How can an antibody grip a surface that mixes oily side chains with charged ones? The site on this target, a DUF4440 domain-containing protein from Pseudomonadota, spanned strands rich in leucine and valine and a helix carrying arginine, glutamine and acidic residues. Covering nonpolar groups is generally favorable, but burying a charge without a partner is costly.

Target sequence: MDDRQTIVRANVLKAAVEDLLNNRQLSVEEAMDRHFSPDFRQCTNGFREDRTAVSERIVQLREDLQHATFVVRDEFCCGNRYAQRHTIALAMRHGPALALNVYVFAERDADGRFLWIDEAVHPAAVA

Starting antibody Fv: VH: EVQLVQSGAEVKKPGASVKVSCKASGYNFLLYRMSWVRQAPGQRLEWMGYIKPKNGDTKYNEKFTGRVTITRDTSASTAYMELSSLRSEDTAVYYCARIQIPGLGPNFQSLAYWGQGTLVTVSS VL: DIQMTQSPSSLSASVGDRVTITCRASQDINYNLNWYQQKPGKAPKLLLYYTLFPHSGVPSRFSGSGSGTDYTLTISSLQPEDFATYFCQQSFRYPWTFGGGTKVEIK

The two are predicted to dock like this:
Amino acid sequence: MDDRQTIVRANVLKAAVEDLLNNRQLSVEEAMDRHFSPDFRQCTNGFREDRTAVSERIVQLREDLQHATFVVRDEFCCGNRYAQRHTIALAMRHGPALALNVYVFAERDADGRFLWIDEAVHPAAVA
Amino acid sequence: EVQLVQSGAEVKKPGASVKVSCKASGYNFLLYRMSWVRQAPGQRLEWMGYIKPKNGDTKYNEKFTGRVTITRDTSASTAYMELSSLRSEDTAVYYCARIQIPGLGPNFQSLAYWGQGTLVTVSS
Amino acid sequence: DIQMTQSPSSLSASVGDRVTITCRASQDINYNLNWYQQKPGKAPKLLLYYTLFPHSGVPSRFSGSGSGTDYTLTISSLQPEDFATYFCQQSFRYPWTFGGGTKVEIK
Repeated sequence: MDDRQTIVRANVLKAAVEDLLNNRQLSVEEAMDRHFSPDFRQCTNGFREDRTAVSERIVQLREDLQHATFVVRDEFCCGNRYAQRHTIALAMRHGPALALNVYVFAERDADGRFLWIDEAVHPAAVA
Repeated sequence: EVQLVQSGAEVKKPGASVKVSCKASGYNFLLYRMSWVRQAPGQRLEWMGYIKPKNGDTKYNEKFTGRVTITRDTSASTAYMELSSLRSEDTAVYYCARIQIPGLGPNFQSLAYWGQGTLVTVSS
Repeated sequence: DIQMTQSPSSLSASVGDRVTITCRASQDINYNLNWYQQKPGKAPKLLLYYTLFPHSGVPSRFSGSGSGTDYTLTISSLQPEDFATYFCQQSFRYPWTFGGGTKVEIK
């Protein structure tokens, strides 16, 4: 197996989430502009949100969040189509941490920004 | 410390209106949706609707559509719920409660912080 | 609207007992299930959200489980301060709806 040029891990969604949740030098909108299309839409467990709704929710999360830990379990790219599986743990400023298992299908535009994300999310055990 | 302080108890006659206030402190009022929930004596809680304080957008339970109006005053960090055409069945404790979305999606919504409640009694 | 059915409607238990309260939704709510505690004359308090995550300050004896339509609140070792009514609530679709409650009485 040749892992040089074809196996450089993209970490596409991880980079986006790091900027949204952990990179406090960026505003949420700056992070969104970097990684997401102006017309971005998201579906989480059947709930649809437009870009504005997602941005508002992340601003709120940043108020309560100390740090997010994002662990990529699987990631696949084929053209503009994208699939990914991860675990994310959220260390909260107040209260217990929480963890989620997430399964992602998405499409990216020609600039590599997400056009849409469709995800299934379920709670994970927290130690 | 998040606090929601509601206006005092009210006694009303059928056909009147009531307006309950909920003053928020200890957090950025514009960031969190405010919900209204009522509880008739011995009954389950009923969700009435919410407001987004930043722009005033509302969503109502259709059970109350046409009778409930939720508003806010951003300069006073205060939400209001007005219920019109009161009936004896509207006798209940009315609560404001802040909607919390602690996770990465809309599926994490809960009512984490509650006002002390306002008893509204509707009697002839 | 999504109907929430709680059982039992009431129960009596001794300090130290394991207590289990169930909540059934009329359709799949995909973990969007919260639990509240309410004492007489007081506002509800959030215990658990998204099936199993404790709200800040909630003692570890409170745990949640479930998926789909069937959810459970467990109190592993009942304490005197746990005398209260417990409500489930779905946050999957508007209007949000609550269960009928379970009154827990200490023997």

Residues are numbered sequentially along each chain. Every structure and every gain, loss or tie here was computed rather than measured. Each trial was compared with the baseline, the best design up to that point, beginning with the starting antibody.

With heavy-chain G105I in CDR-H3 and light-chain N30Q in CDR-L1, the antibody was predicted to grip the target less well. The isoleucine reached target L100 and V121, but the glutamine only grazed target N45, and light-chain Y31 lost target H122 and P123. The added bulk may have displaced contacts nearby.

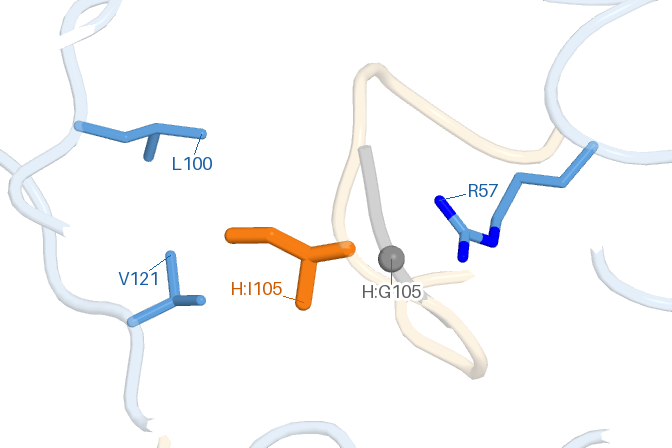
Heavy-chain G105I near target R57, L100 and V121, with the old side chain gray, the new one orange and target residues blue. The close-ups each come from a single predicted structure, whose polar contacts are dashed; the discussion ignores those that don't recur across predictions.

In trial 2, the predicted effect of heavy-chain L104R and G105L with light-chain N30S and F53L on binding was strongly negative. The arginine, in CDR-H3, formed a salt bridge with target E119 but abandoned the leucine's hydrophobic partners, target L21, L61 and I88. The smaller light-chain residues also gave up contacts, and hydrogen bonds to target Q60 and D64 disappeared. One ion pair apparently could not repay all that.

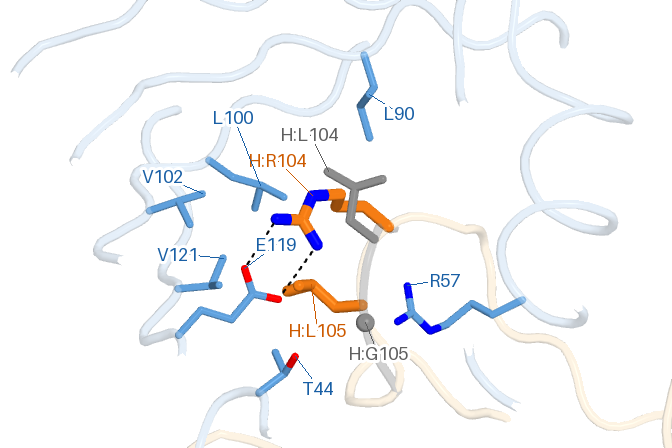
Heavy-chain L104R and G105L near target R57, L100, E119 and V121.

Heavy-chain G105M and N107F, in trial 3, sent predicted binding sharply downward. The methionine lay against target L100 and V121, while the phenylalanine traded target F47 for T44 and N45. Heavy-chain I101 lost its backbone hydrogen bond to target Q60, suggesting that CDR-H3 accommodated the larger residues poorly.

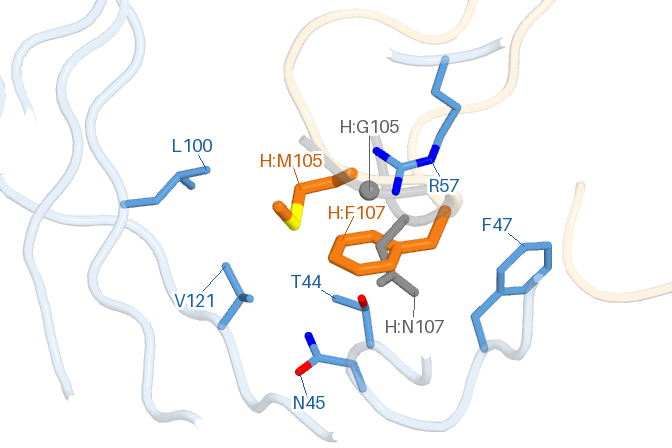
Heavy-chain N107F and G105M near target T44, N45, F47, L100 and V121.

Against the baseline, trial 4's heavy-chain G103D and light-chain Y31W came out negative for computed binding. The tryptophan found the same partners as the tyrosine, target H122 and P123, and the aspartate in CDR-H3 made little contact. The antibody shifted, rearranging its hydrogen bonds to the target helix with no apparent benefit.

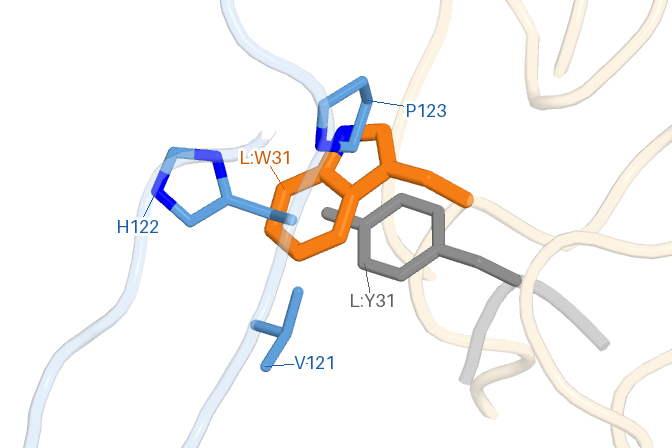
Light-chain Y31W beside target V121, H122 and P123.

With heavy-chain L104F and light-chain L52I, the trial 5 antibody was expected to hold on about as well as the baseline, which stayed in place. The phenylalanine added target V17, L90 and L100 but lost L61 and the backbone hydrogen bond to R57, a seemingly even trade. The isoleucine in CDR-L2 simply kept the contact with target P123.

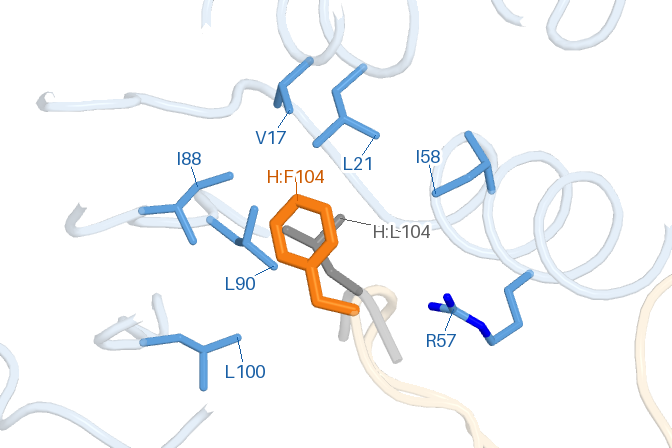
Heavy-chain L104F among target V17, L21, I88, L90 and L100.

Trial 6 combined heavy-chain N107L and light-chain S56Y, and the modelled effect on binding was strongly negative. The leucine retained target F47 and added N45, and the tyrosine in CDR-L2 met target G95. Light-chain Y50 lost target L100, but that hardly explained so large a drop.

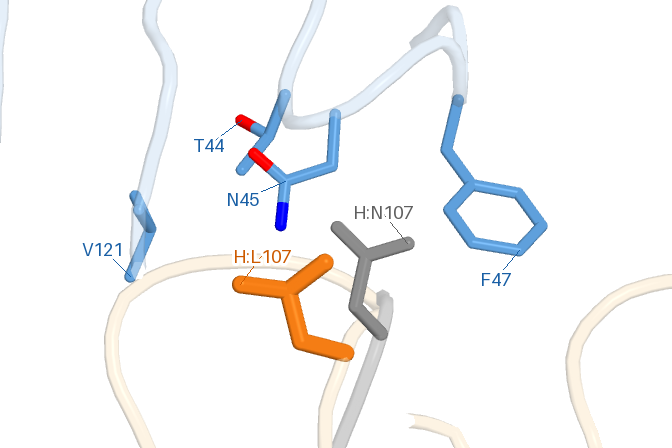
Heavy-chain N107L near target T44, N45 and F47.

For light-chain L52F and H55N in trial 7, predicted binding fell steeply. The phenylalanine still touched target P123, while the asparagine lost the histidine's faint contact with target P96. Light-chain Y31 and Y50 and heavy-chain N107 all lost contacts, so the changes in CDR-L2 may have unsettled the wider interface.

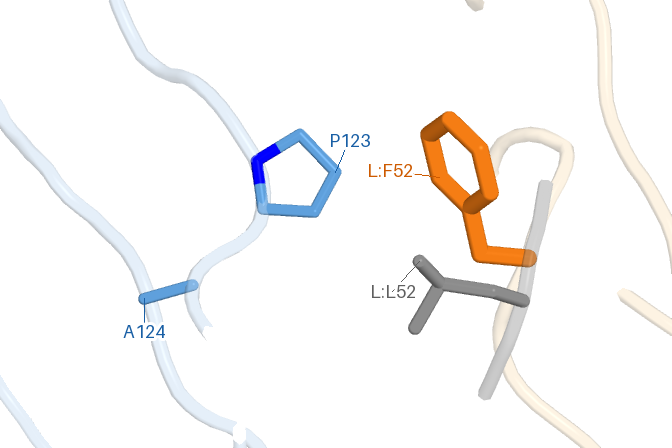
Light-chain L52F beside target P123 and A124.

Trial 8, light-chain N30L and Y31F, was level with the baseline in computed binding and was not kept. The leucine still met target N45, and the phenylalanine still met target H122 and P123. Neither the original amide nor the hydroxyl appeared essential.

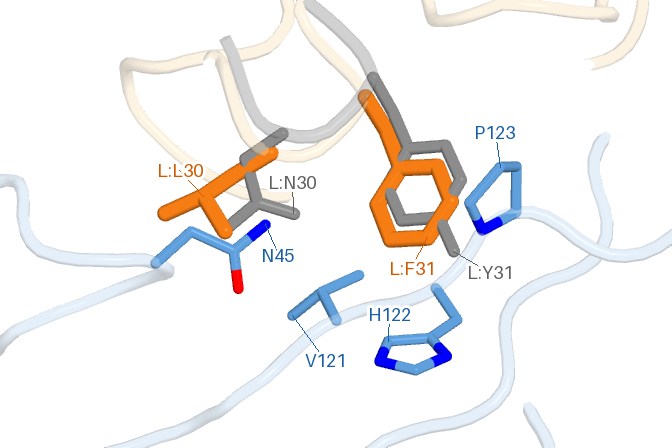
Light-chain Y31F and N30L near target N45, H122 and P123.

With heavy-chain F108V and light-chain Y50H in trial 9, the predicted grip weakened. The phenylalanine in CDR-H3 had covered target L100 and V121, and the tyrosine in CDR-L2 had hydrogen-bonded to target N45 and the backbone of V121. Neither replacement made a lasting contact, and the antibody shifted, perhaps because both supports went at once.

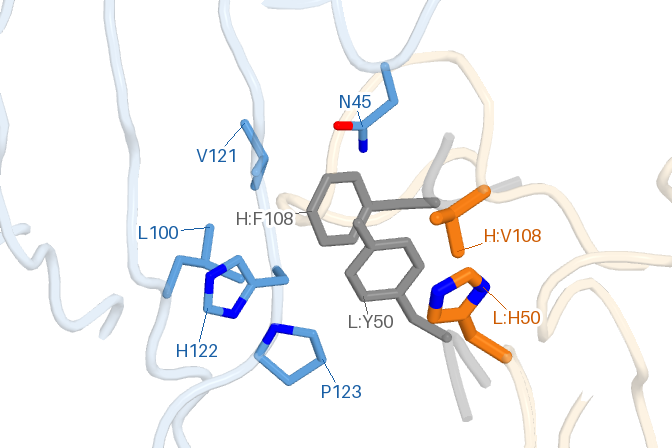
Light-chain Y50H and heavy-chain F108V near target N45, L100, V121 and P123.

In trial 10, heavy-chain Y32V and G105H with light-chain Y31D and Y49R had a strongly negative effect on predicted binding. The tyrosines, in CDR-H1, CDR-L1 and the framework, had touched target Q60, H122, P123 and L98. The new complex could not be modelled reliably, so the cause remained uncertain.

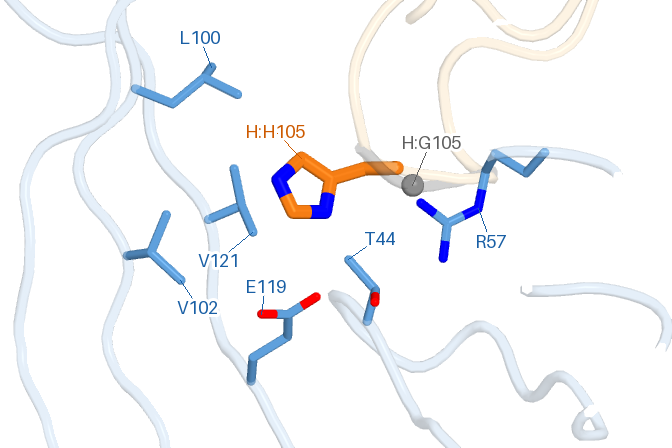
Heavy-chain G105H with target R57, L100, E119 and V121.

Trial 11 brought heavy-chain G103A and L104Y with light-chain L52P and S56D, and predicted binding moved upward. The tyrosine nestled among target L21, I88, L100 and V102 and hydrogen-bonded to H86, plausibly suiting an oily pocket with a polar partner inside. The alanine touched target L61 and made a backbone hydrogen bond to R57. The proline kept target P123, and the aspartate settled against target G95. No mutation could be credited alone, and all four entered the baseline.

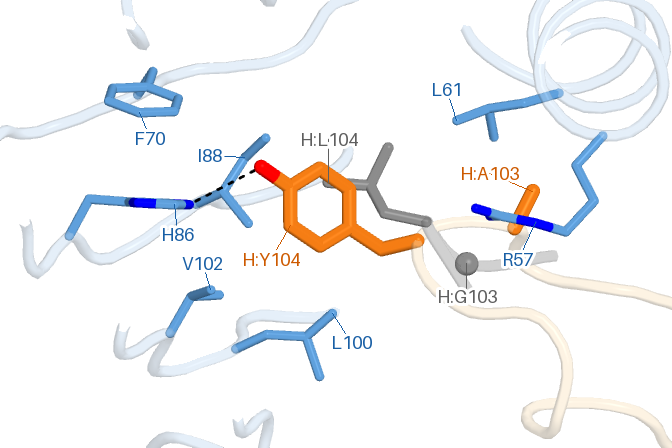
Heavy-chain L104Y and G103A near target R57, L61, H86, I88, L100 and V102.

Against this new baseline, trial 12's light-chain Y31L and D56M were negative for computed binding. The leucine preserved the contacts with target H122 and P123, and the methionine added target H94 to G95. Light-chain Y50 lost target L100, but the contacts offered little further explanation.

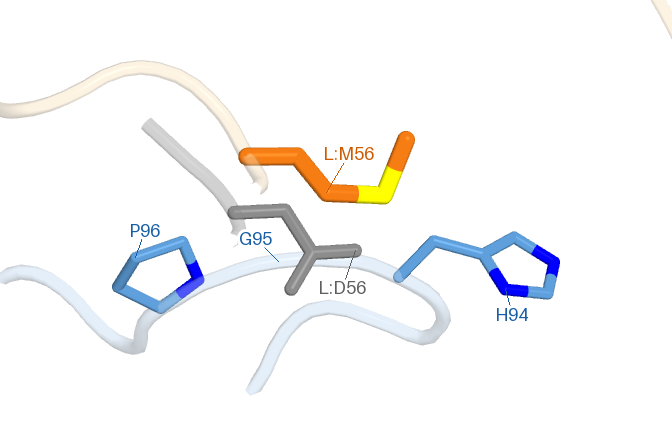
Light-chain D56M beside target H94, G95 and P96.

With heavy-chain P102L and light-chain Y50V, the trial 13 antibody was predicted to grip better. The leucine in CDR-H3 rested against target L98, which the proline had only brushed. The valine surrendered the tyrosine's hydrogen bonds and most of its packing, so those were evidently dispensable here. The new hydrophobic contact may have outweighed the loss, and both mutations were carried forward.

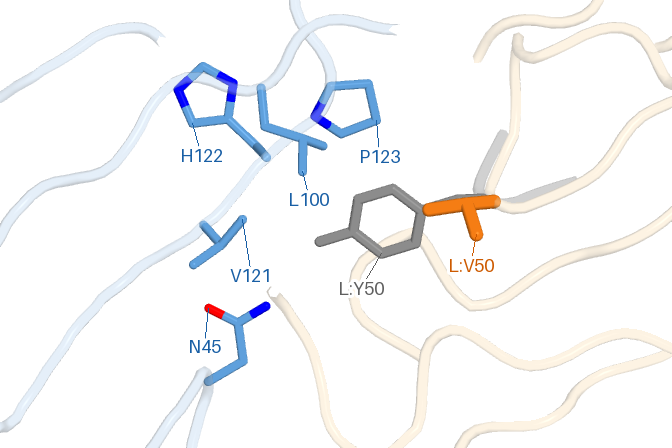
Light-chain Y50V near target N45, L100, V121 and P123.

The predicted effect of trial 14, heavy-chain Y104L and F108I, on binding was negative. The restored leucine touched target L21 and L61 but lacked the tyrosine's hydrogen bond to H86 and its reach to I88, L100 and V102. The isoleucine fell short of a firm contact with target V121. Both changes probably left hydrophobic surface less well covered.

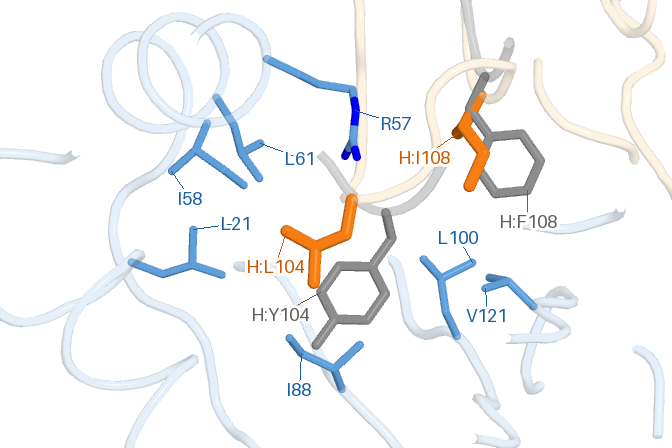
Heavy-chain Y104L and F108I near target L21, L61, I88, L100 and V121.

Heavy-chain Y32F, Y104V and N107D with light-chain N30R drove predicted binding far down in trial 15. The valine lost the tyrosine's pocket contacts, and the phenylalanine could not hydrogen-bond to target D64. The aspartate gained a hydrogen bond to target N45, which the arginine also touched, and heavy-chain R98 paired with target D64. These gains seemingly could not offset an emptied pocket and several lost hydrogen bonds along the helix.

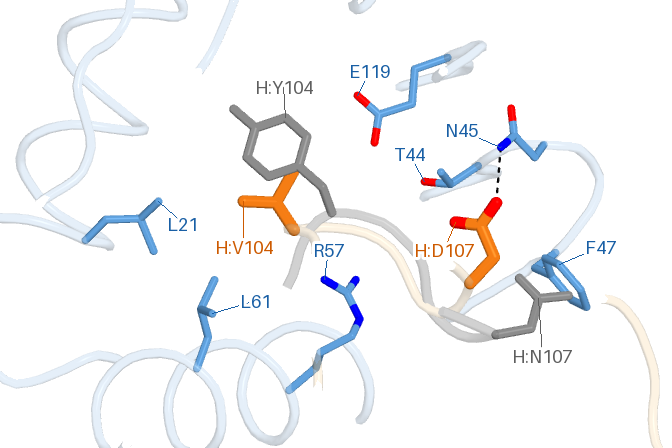
Heavy-chain Y104V and N107D near target L21, N45, F47, R57 and L61.

Compared with the baseline, trial 16's heavy-chain Y32R and A103G were positive for computed binding. Where the tyrosine had hydrogen-bonded to target D64, the arginine formed salt bridges with both E63 and D64 and a hydrogen bond to the backbone of Q60. A positive charge is a natural match for that acidic pair. The restored glycine kept the backbone bond to target R57 and may have made room for heavy-chain Y104, which gained target L21 and L61. Both mutations joined the baseline.

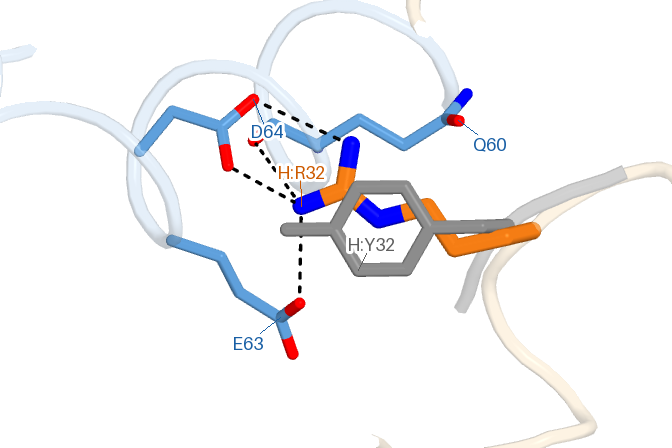
Heavy-chain Y32R beside target Q60, E63 and D64.

With heavy-chain P106H and light-chain V50T in trial 17, the predicted grip was weaker. The histidine in CDR-H3 hydrogen-bonded to target E49 but lost the proline's contacts with T44 and R57, and heavy-chain Y104 lost its backbone bond to target R57. The threonine, like the valine, only skimmed target P123. The rigid proline may have helped shape the loop.

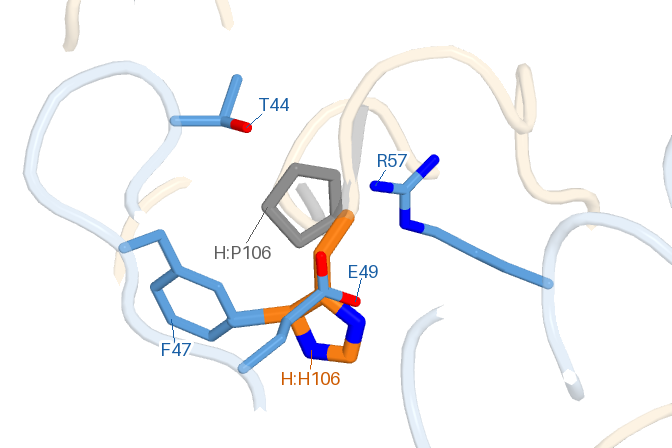
Heavy-chain P106H near target T44, F47, E49 and R57.

The best design was therefore the one from trial 16, with a confidently modelled interface and far better predicted binding than the starting antibody. It carried heavy-chain Y32R, P102L and L104Y and light-chain Y50V, L52P and S56D.

Final antibody Fv: VH: EVQLVQSGAEVKKPGASVKVSCKASGYNFLLRRMSWVRQAPGQRLEWMGYIKPKNGDTKYNEKFTGRVTITRDTSASTAYMELSSLRSEDTAVYYCARIQILGYGPNFQSLAYWGQGTLVTVSS VL: DIQMTQSPSSLSASVGDRVTITCRASQDINYNLNWYQQKPGKAPKLLLYVTPFPHDGVPSRFSGSGSGTDYTLTISSLQPEDFATYFCQQSFRYPWTFGGGTKVEIK

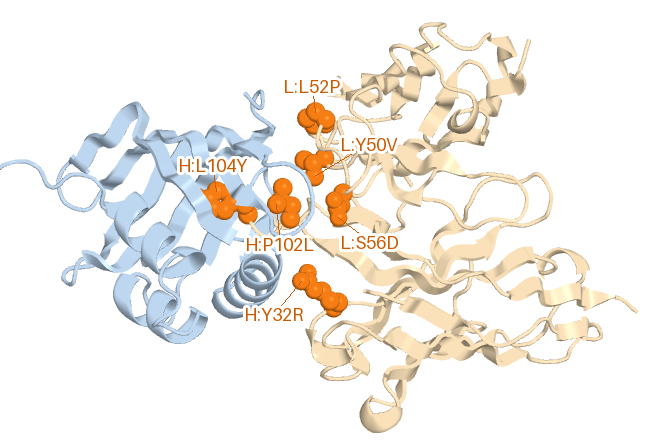
The final complex, with the target pale blue, the antibody pale orange and side chains that differ from the start as orange spheres.

For this target, the predictions favored a hydrophobic CDR-H3 supported by complementary charges. In the heavy chain, that meant a tyrosine at 104 to fill the pocket and reach target H86, a leucine at 102 against target L98 and M92, and a phenylalanine at 108 over target L100 and V121. Along the target helix, heavy-chain R32 paired with E63 and D64, while heavy-chain R33 and K52 paired with E56. In the light chain, they favored rings at 31, 49 and 53 against target H122, P123, L98 and L100, with a compact proline at 52 and an aspartate at 56 bonding to the backbone of target G95.

They disfavored arginine or a small side chain at heavy-chain 104, smaller residues at heavy-chain 108, and replacements for heavy-chain G105, P106 or N107. Every trial changed several residues together, so these preferences remained inferences. Extra contacts alone were a poor guide, and new polar bonds tended to accompany predicted gains only when the hydrophobic pocket stayed filled.